# Nanobody mutations against a Parcubacteria peptidase A2 domain-containing protein

The target is the peptidase A2 domain-containing protein from Parcubacteria group.

Target sequence: MKFQYKRLSSGIERPIIPIELLNGAERINYYALVDSGADISIFPGEIGELLGINVPSGKRDTIGGIVEGETRSFFIHPISFKVGGWRYDNVPVGFMPDLSKVGYGVLGQHGFFNFFVVKFTFSKREVELKDIGRS

Starting nanobody sequence: QVQLVESGGGLVQAGGSLRLSCAASGFTVSDTYMWWYRQAPGKEREWVAAISPDSSRTWYADSVKGRFTISRDNAKNTVYLQMNSLKPEDTAVYYCNVEVALSPFSGRDYWGQGTQVTVSA

The two are predicted to dock like this:
Amino acid sequence: MKFQYKRLSSGIERPIIPIELLNGAERINYYALVDSGADISIFPGEIGELLGINVPSGKRDTIGGIVEGETRSFFIHPISFKVGGWRYDNVPVGFMPDLSKVGYGVLGQHGFFNFFVVKFTFSKREVELKDIGRS
Amino acid sequence: QVQLVESGGGLVQAGGSLRLSCAASGFTVSDTYMWWYRQAPGKEREWVAAISPDSSRTWYADSVKGRFTISRDNAKNTVYLQMNSLKPEDTAVYYCNVEVALSPFSGRDYWGQGTQVTVSA
Repeated sequence: MKFQYKRLSSGIERPIIPIELLNGAERINYYALVDSGADISIFPGEIGELLGINVPSGKRDTIGGIVEGETRSFFIHPISFKVGGWRYDNVPVGFMPDLSKVGYGVLGQHGFFNFFVVKFTFSKREVELKDIGRS
Repeated sequence: QVQLVESGGGLVQAGGSLRLSCAASGFTVSDTYMWWYRQAPGKEREWVAAISPDSSRTWYADSVKGRFTISRDNAKNTVYLQMNSLKPEDTAVYYCNVEVALSPFSGRDYWGQGTQVTVSA
């Protein structure tokens, strides 16, 4: 399945794709950056709230720990997601409070890239996903 | 200089009530999520309650839901934890916490020194 890059208000084009997030009967359509440099997928805590998740009750972890004392906390919860009509269940995802102003989440190595061969063709502003099965 | 100062702890009988205060300086509490944690002797610190910047949302650990209420007074730059129907299991040092964002994925974590709550049987 193929997606066009999304143009941000700054004029920058990024591989931000539509994604459906699910928890039980709750679902929400959102956007996320396909980011091979991210260890885990992260979405705004507000998105977790709309999915009926008690966000702070998840396991707390941090990112940005390379610079001394400069980290952000997120809370891990298992959810489901759909992309291109395909559903993936029991996916660990981080929810980060005060991230909703960015307007999109991040799809990372664990919980996304382990399901897909991901091909970026920057000259076409295109990202392609091929399901390789579950690891 | 970000500072958090907890107060209002003490000794109380089971079934009693206390209100904790967290006075903040060096940032505006209405711009941030604010958190309460607690740590009993020999145990890991555990999350208790949280409040959103606009106060429209509050969250509670299952162990305190229905008994504790988090609130804020933006004019005093202060966050409160109203603790009702206290149990001996609520005995802990209570900390308020803020994470001040530097960028979407970078920030700094600040903790108060804590206030002791002791609930006698």

All structures here are computed models, and whether a mutation strengthens, weakens or preserves binding is likewise a computed judgment, not a measurement. Residues are numbered sequentially along each chain.

## CDR3 beside Arg60 and Arg72

Step 1 makes the mutation D109E in CDR3 of the starting design. Predicted affinity decreases, so the starting design remains the best design so far. Asp109 of the binder forms a salt bridge with the target's Arg60. Glutamate carries the same negative charge on a side chain one carbon longer, but the model gives no reliable position for it, so the fate of the salt bridge is unknown. A plausible reading is that the charge alone is not enough, and that the shorter side chain suits this spot better.

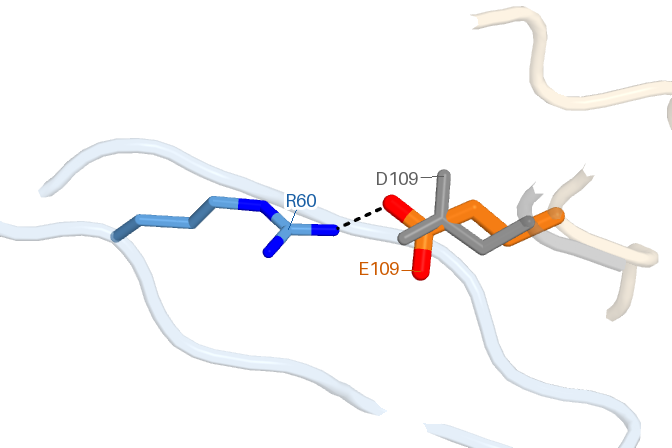
D109E in close-up near target Arg60, with the old side chain gray, the new one orange and the target blue. Throughout, dashed lines are the polar contacts of just the one model drawn; only those that persist from model to model count as bonds in the text.

Step 2 combines S52N/S56G in CDR2 with A101E in CDR3. The triple mutant is predicted to bind worse than the best design so far, which stays unchanged. Ser52 and Ser56 have no lasting contact with the target, while Ala101 only grazes the target's Arg72. The variant's interface is not modelled reliably, so it is unclear whether Glu101 ever reaches that arginine. Opposite charges could attract here, yet any such benefit does not show in the combined result. The three mutations arrive together, so the loss cannot be assigned to one of them.

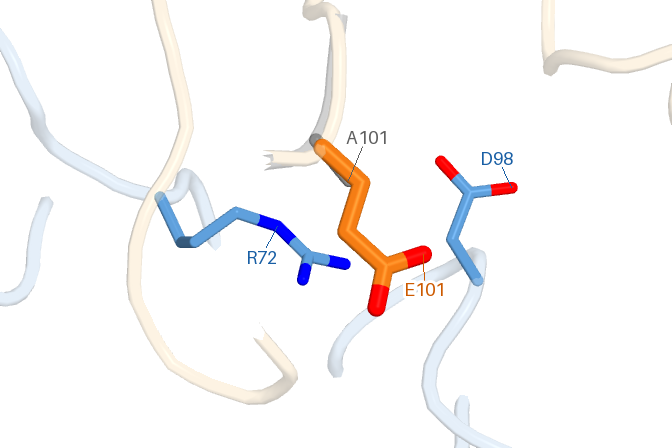
A101E in close-up, with target residues Arg72 and Asp98.

Step 3 tests Y33R in CDR1, A50T in CDR2 and G107F in CDR3. The calculation disfavors this combination, and the starting design is kept. Before the change, Tyr33 lies against the target's Pro97 and Asp98, Ala50 lightly touches Pro56, and Gly107 shares a backbone-to-backbone hydrogen bond with Thr71. None of the replacements can be placed with confidence. One possible factor is the bulk of phenylalanine where glycine had no side chain at all, but the step does not separate it from the other two changes.

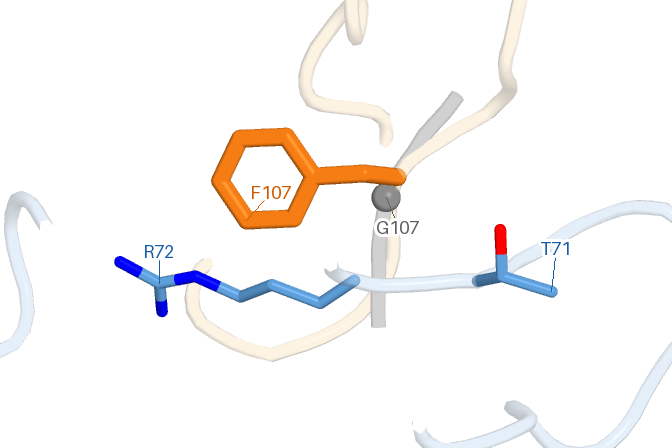
G107F in close-up, with target residues Thr71 and Arg72.

Step 4 returns to position 101 with a single mutation, A101I. Predicted affinity increases by a large margin, and this variant becomes the best design so far. Alanine's small side chain makes only slight contact with the target's Arg72. Isoleucine rests firmly against both Arg72 and Asp98, and the neighboring Ser106 gains a hydrogen bond to the target's Glu70. The likely reason is size: a larger nonpolar side chain can cover the carbon-rich parts of these two residues, which alanine leaves mostly exposed.

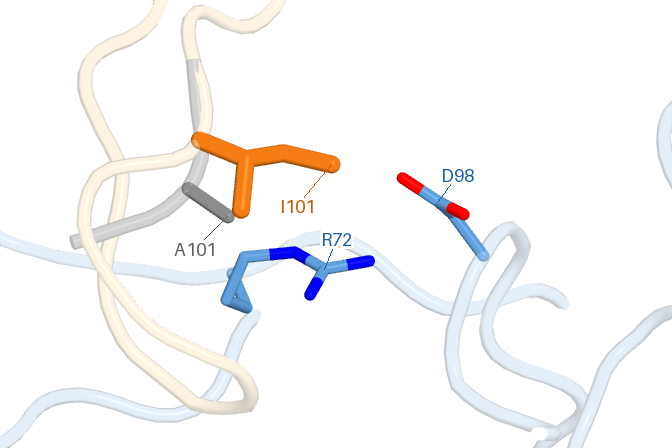
A101I in close-up, with target residues Arg72 and Asp98.

## CDR2 at Glu49 and CDR3 at Glu70

Step 5 changes CDR2 with R57F. The mutant is expected to be a much weaker binder, and the isoleucine variant from step 4 is retained. Arg57 of the binder both lies against the target's Glu49 and forms a salt bridge with it. Phenylalanine keeps the touch but has no charge to offer. A hydrogen bond between the binder's Asn97 and the target's Arg60 also disappears. Since contact with Glu49 survives, the missing positive charge probably accounts for at least part of the loss.

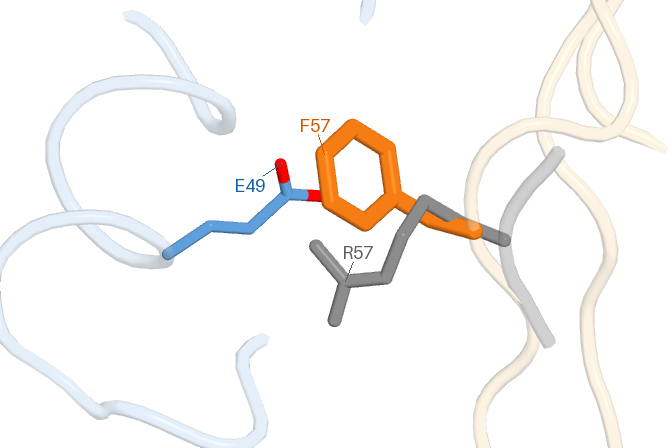
R57F in close-up, with target residue Glu49.

Step 6 joins R57S in CDR2 to S103L/D109Y in CDR3. Predicted affinity is far lower, and the best design so far does not change. Two of the replaced residues hold salt bridges: Arg57 with the target's Glu49, and Asp109 with its Arg60. Ser103 has only a glancing contact with Arg72. The new side chains have no dependable modelled positions, but neither serine nor tyrosine carries a charge that could restore the lost pairs. That probably contributes, although the share of each mutation, S103L included, remains unknown.

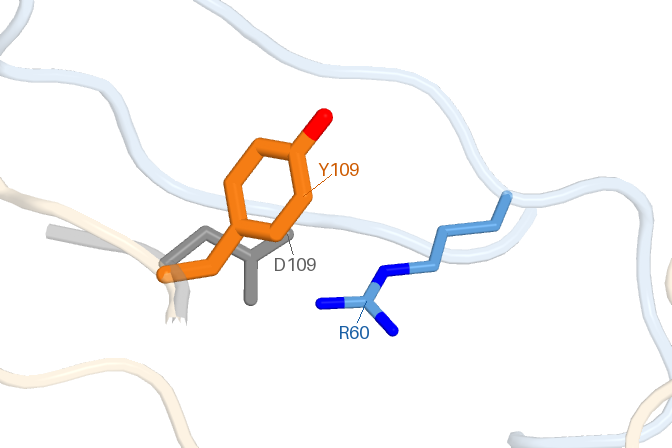
D109Y in close-up near target Arg60, with the variant laid onto the earlier design's pose.

Step 7 alters three CDR3 positions at once, I101L/S106V/R108W. The calculation strongly disfavors the set, so it is not carried forward. In the parent, Ile101 covers the target's Arg72 and Asp98, Ser106 hydrogen-bonds to Glu70, and Arg108 forms a salt bridge with that same glutamate. The model does not settle on a trustworthy arrangement for the variant. Valine cannot hydrogen-bond through its side chain and tryptophan has no positive charge, so Glu70 probably loses polar partners. Whether leucine at 101 would be acceptable alone is left open.

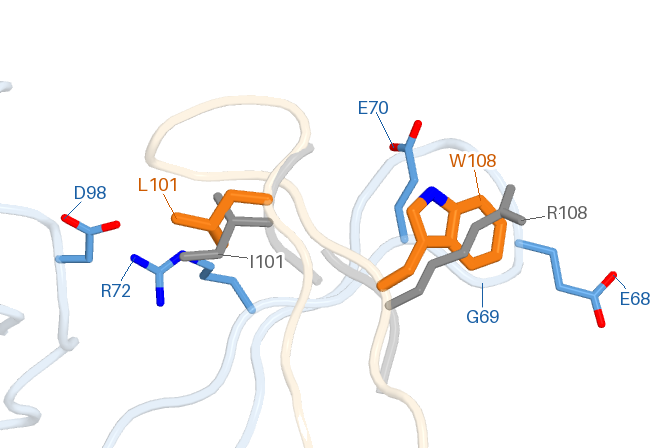
R108W and I101L in close-up, with target residues Glu68, Gly69, Glu70, Arg72 and Asp98.

Step 8 brings N97M/L102R/S103D into CDR3. This variant is predicted to bind much worse, and the step 4 design stays in place. Asn97 gives up its hydrogen bond to the target's Arg60, as methionine only brushes it. Arg102 keeps leucine's contact with Glu70 and adds a salt bridge, but Arg108 loses its own salt bridge with that residue. Tyr37 also drops its hydrogen bond to Arg60, while residue 103 still just skims Arg72. One inference is that the two binder arginines compete for a single glutamate, making the new charge a substitution rather than a gain.

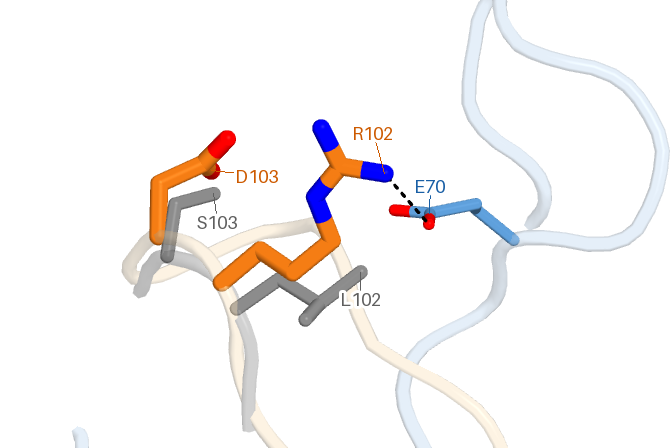
L102R and S103D in close-up, with target residue Glu70.

## Ile101 and Gly107 in CDR3

Step 9 makes one mutation, I101P. Predicted affinity drops sharply, and Ile101 is kept. Proline only lightly touches the target's Arg72 and Asp98, where isoleucine lies snugly against both. The hydrogen bond from Ser106 to Glu70 is lost too. Some contacts are gained: Glu99 forms a salt bridge with the target's Arg60, and the backbone of Ser103 hydrogen-bonds to Arg72. These do not offset the change in the prediction, perhaps because proline's compact, rigid ring covers the surface less well.

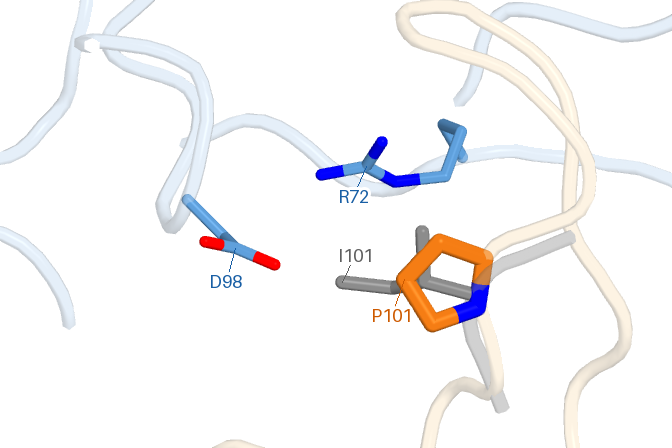
I101P in close-up, with target residues Arg72 and Asp98.

Step 10 places a side chain at a CDR3 glycine with G107N. The mutant is expected to be a far weaker binder than the best design so far, which is unchanged. Gly107 connects to the target's Thr71 through a hydrogen bond between the two backbones. With asparagine, the model no longer gives a reliable interface, so it cannot show whether that bond persists. Asparagine is polar and only moderate in size, which suggests that this position may have little tolerance for any added side chain.

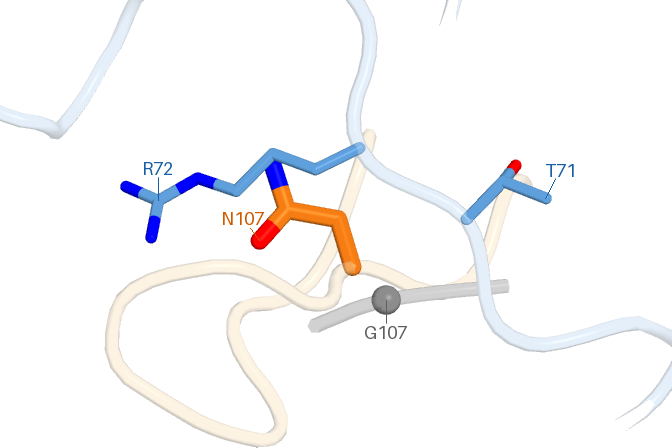
G107N in close-up, with target residues Thr71 and Arg72.

## Trp35 and residue 105 at the nonpolar surface

Step 11 replaces a CDR1 aromatic with W35L. Predicted affinity is essentially unchanged, and the design with Trp35 is the one retained. Tryptophan lies against the target's Pro56, Phe75 and Pro97, whereas leucine keeps just a faint contact with Phe75. So much lost contact would ordinarily suggest weaker binding, and the contacts do not explain why the prediction holds steady. The touching surface at this position may simply contribute little.

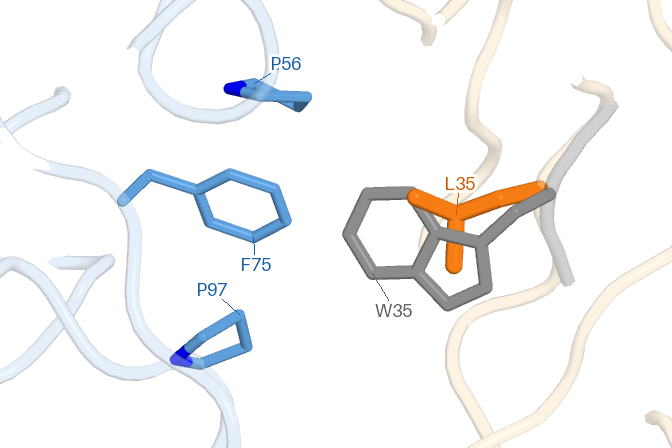
W35L in close-up, with target residues Pro56, Phe75 and Pro97.

Step 12 exchanges one aromatic residue for another in CDR3, F105W. The calculation favors the change, and the tryptophan variant is now the best design so far. Phe105 sits against the target's Met96 and Leu99. Trp105 keeps both and extends to Ile42, Ile63 and Val106, although Ile101 loses its contact with Asp98. The larger aromatic side chain probably helps by covering more of this nonpolar patch.

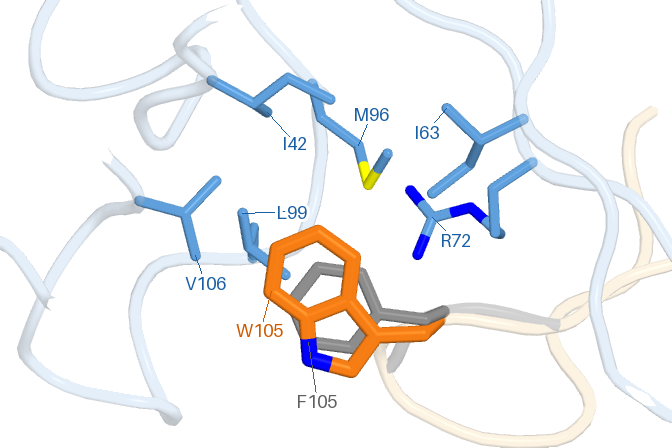
F105W in close-up, with target residues Ile42, Ile63, Arg72, Met96, Leu99 and Val106.

## CDR1, CDR2 and CDR3 around the contacts

Step 13 gathers T32N in CDR1, S52N in CDR2 and S103D in CDR3. Together they are predicted to bind better, and all three are carried forward. Residues 32 and 52 have no steady contact with the target before or after the change, and residue 103 continues to touch Arg72 only slightly. The one recorded gain is that Arg108 now also rests against the target's Glu70. A negative charge at 103 might be welcome near positive Arg72, but the contacts offer little proof, and no single mutation can take the credit.

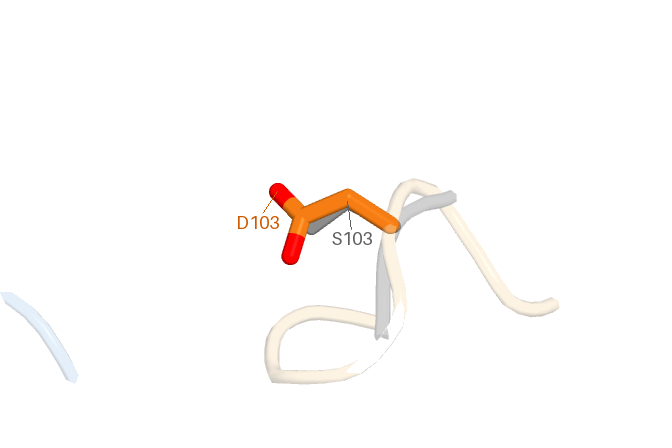
S103D in close-up, with no target residue near enough to be drawn.

Step 14 introduces D103Y/W105T/S106F in CDR3. Predicted affinity falls steeply, leaving the step 13 design in place. Asp103 makes slight contact with the target's Arg72, Trp105 covers Ile42, Ile63, Met96, Leu99 and Val106, and Ser106 hydrogen-bonds to Glu70. The variant's side chains cannot be positioned reliably. Threonine is much smaller than tryptophan and more polar, so poorer coverage of the nonpolar patch is a reasonable suspicion, though the other two changes may matter as well.

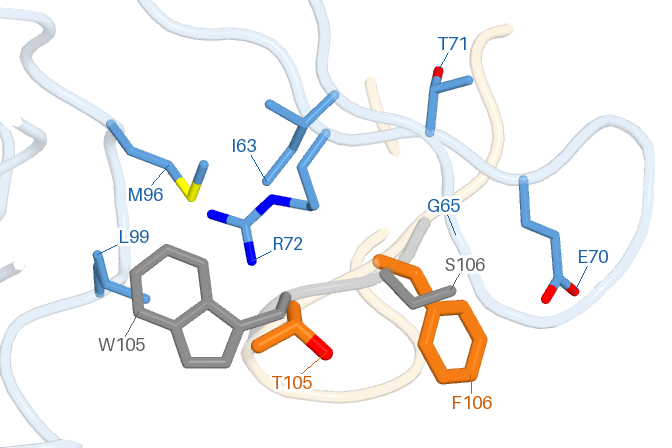
W105T and S106F in close-up, with target residues Ile63, Gly65, Glu70, Thr71, Arg72, Met96 and Leu99.

Step 15 pairs V29F in CDR1 and P53S in CDR2 with V100I in CDR3. The combination is expected to be a stronger binder and becomes the best design so far. None of these positions has a steady contact with the target, either before or after mutation. The contacts therefore do not explain the improvement. An indirect effect on the nanobody's own loops is possible, but nothing here demonstrates it or separates the three contributions.

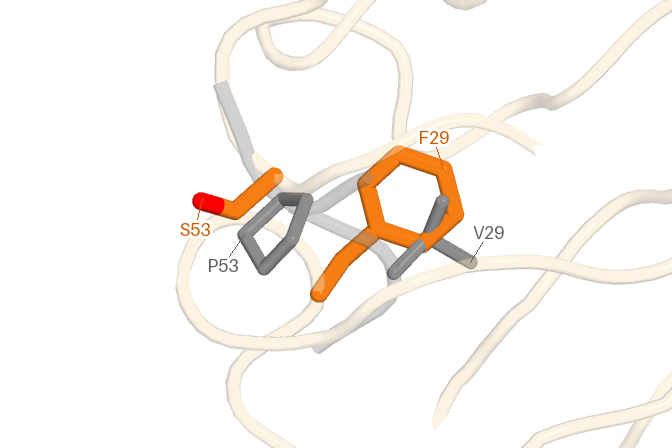
V29F and P53S in close-up, with no target residue near enough to be drawn.

## CDR3 across Glu70, Arg72 and the nonpolar patch

Step 16 sets I101F/S106R/R108E into CDR3. The calculation disfavors the trio heavily, and the step 15 design is kept. Phe101 still lies against the target's Arg72 and Asp98. Arg106 forms a new salt bridge with Glu70, but Glu108 replaces an arginine that had one, putting two negative charges close together. Trp105 also loses its contact with Ile42. Repulsion between Glu108 and Glu70 is a likely part of the problem, apparently not cured by the arginine at 106.

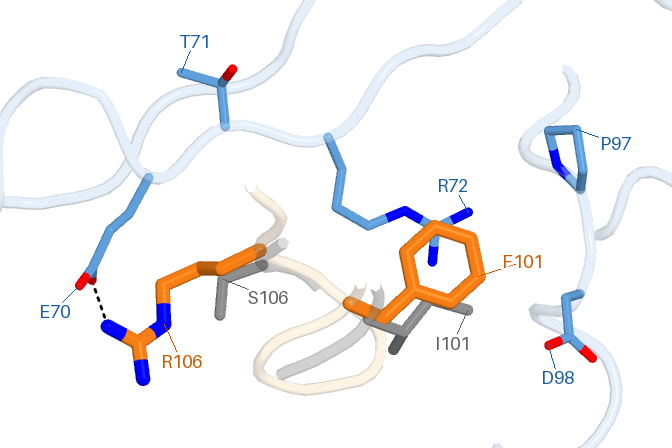
I101F and S106R in close-up, with target residues Glu70, Thr71, Arg72, Pro97 and Asp98.

Step 17 applies F29V in CDR1 with I101P/W105F in CDR3. Predicted affinity is much lower, and the step 15 design stands. Residue 29 has no steady contact in either form. Pro101 keeps Arg72 but loses Asp98, while Phe105 keeps Met96, Leu99 and Val106 but loses Ile42. Both CDR3 changes shrink the side chain, and reduced coverage probably plays a part. Proline at 101 is also unfavorable by itself in step 9, but the shares here remain unresolved.

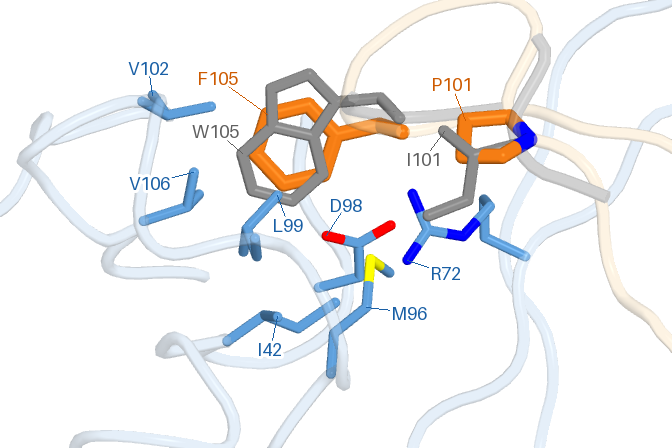
W105F and I101P in close-up, with target residues Ile42, Arg72, Met96, Asp98, Leu99, Val102 and Val106.

The overall best is the design from step 15, with V29F/T32N/S52N/P53S/V100I/A101I/S103D/F105W relative to the start. Its predicted affinity is far higher than that of the starting design, and its modelled interface is confident.

Final nanobody sequence: QVQLVESGGGLVQAGGSLRLSCAASGFTFSDNYMWWYRQAPGKEREWVAAINSDSSRTWYADSVKGRFTISRDNAKNTVYLQMNSLKPEDTAVYYCNVEIILDPWSGRDYWGQGTQVTVSA

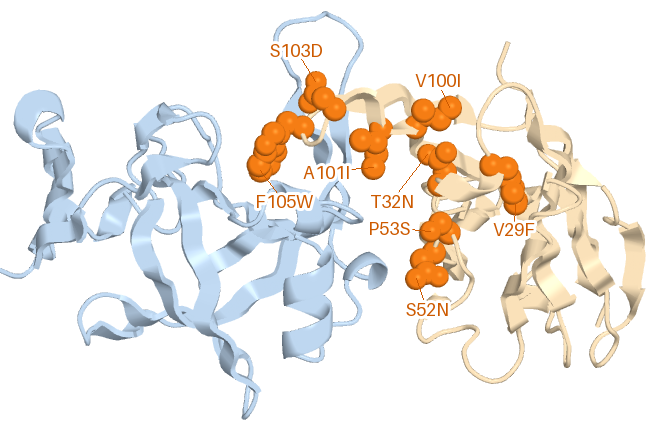
The whole final complex, with the target pale blue, the binder pale orange and the side chains that differ from the start shown as orange spheres.

## What this target wants from a binder

The predictions favor a CDR3 that combines nonpolar coverage with well-matched charges. Position 101 wants a side chain that covers the target's Arg72 and Asp98: isoleucine is strongly favored over alanine, and proline is disfavored. Position 105 wants a large aromatic, with tryptophan favored over phenylalanine against Ile42, Met96, Leu99 and Val106.

Charge matters around this core. Arg57 suits the target's Glu49, and losing its charge in the single mutant R57F is costly in the prediction. Arg108 suits Glu70; replacing it coincides with large losses, though only in combinations. Asp109 suits Arg60, and even glutamate is disfavored there. Gly107 is best left alone beside Thr71.

Other lessons are looser. Trp35 can become leucine with little predicted change. The mutations at 29, 32, 52, 53, 100 and 103 belong to favored combinations, but their separate effects are unknown. What to avoid is a small or rigid residue at 101, a side chain at 107, a negative charge facing Glu70, and a new charge that merely displaces an existing salt bridge.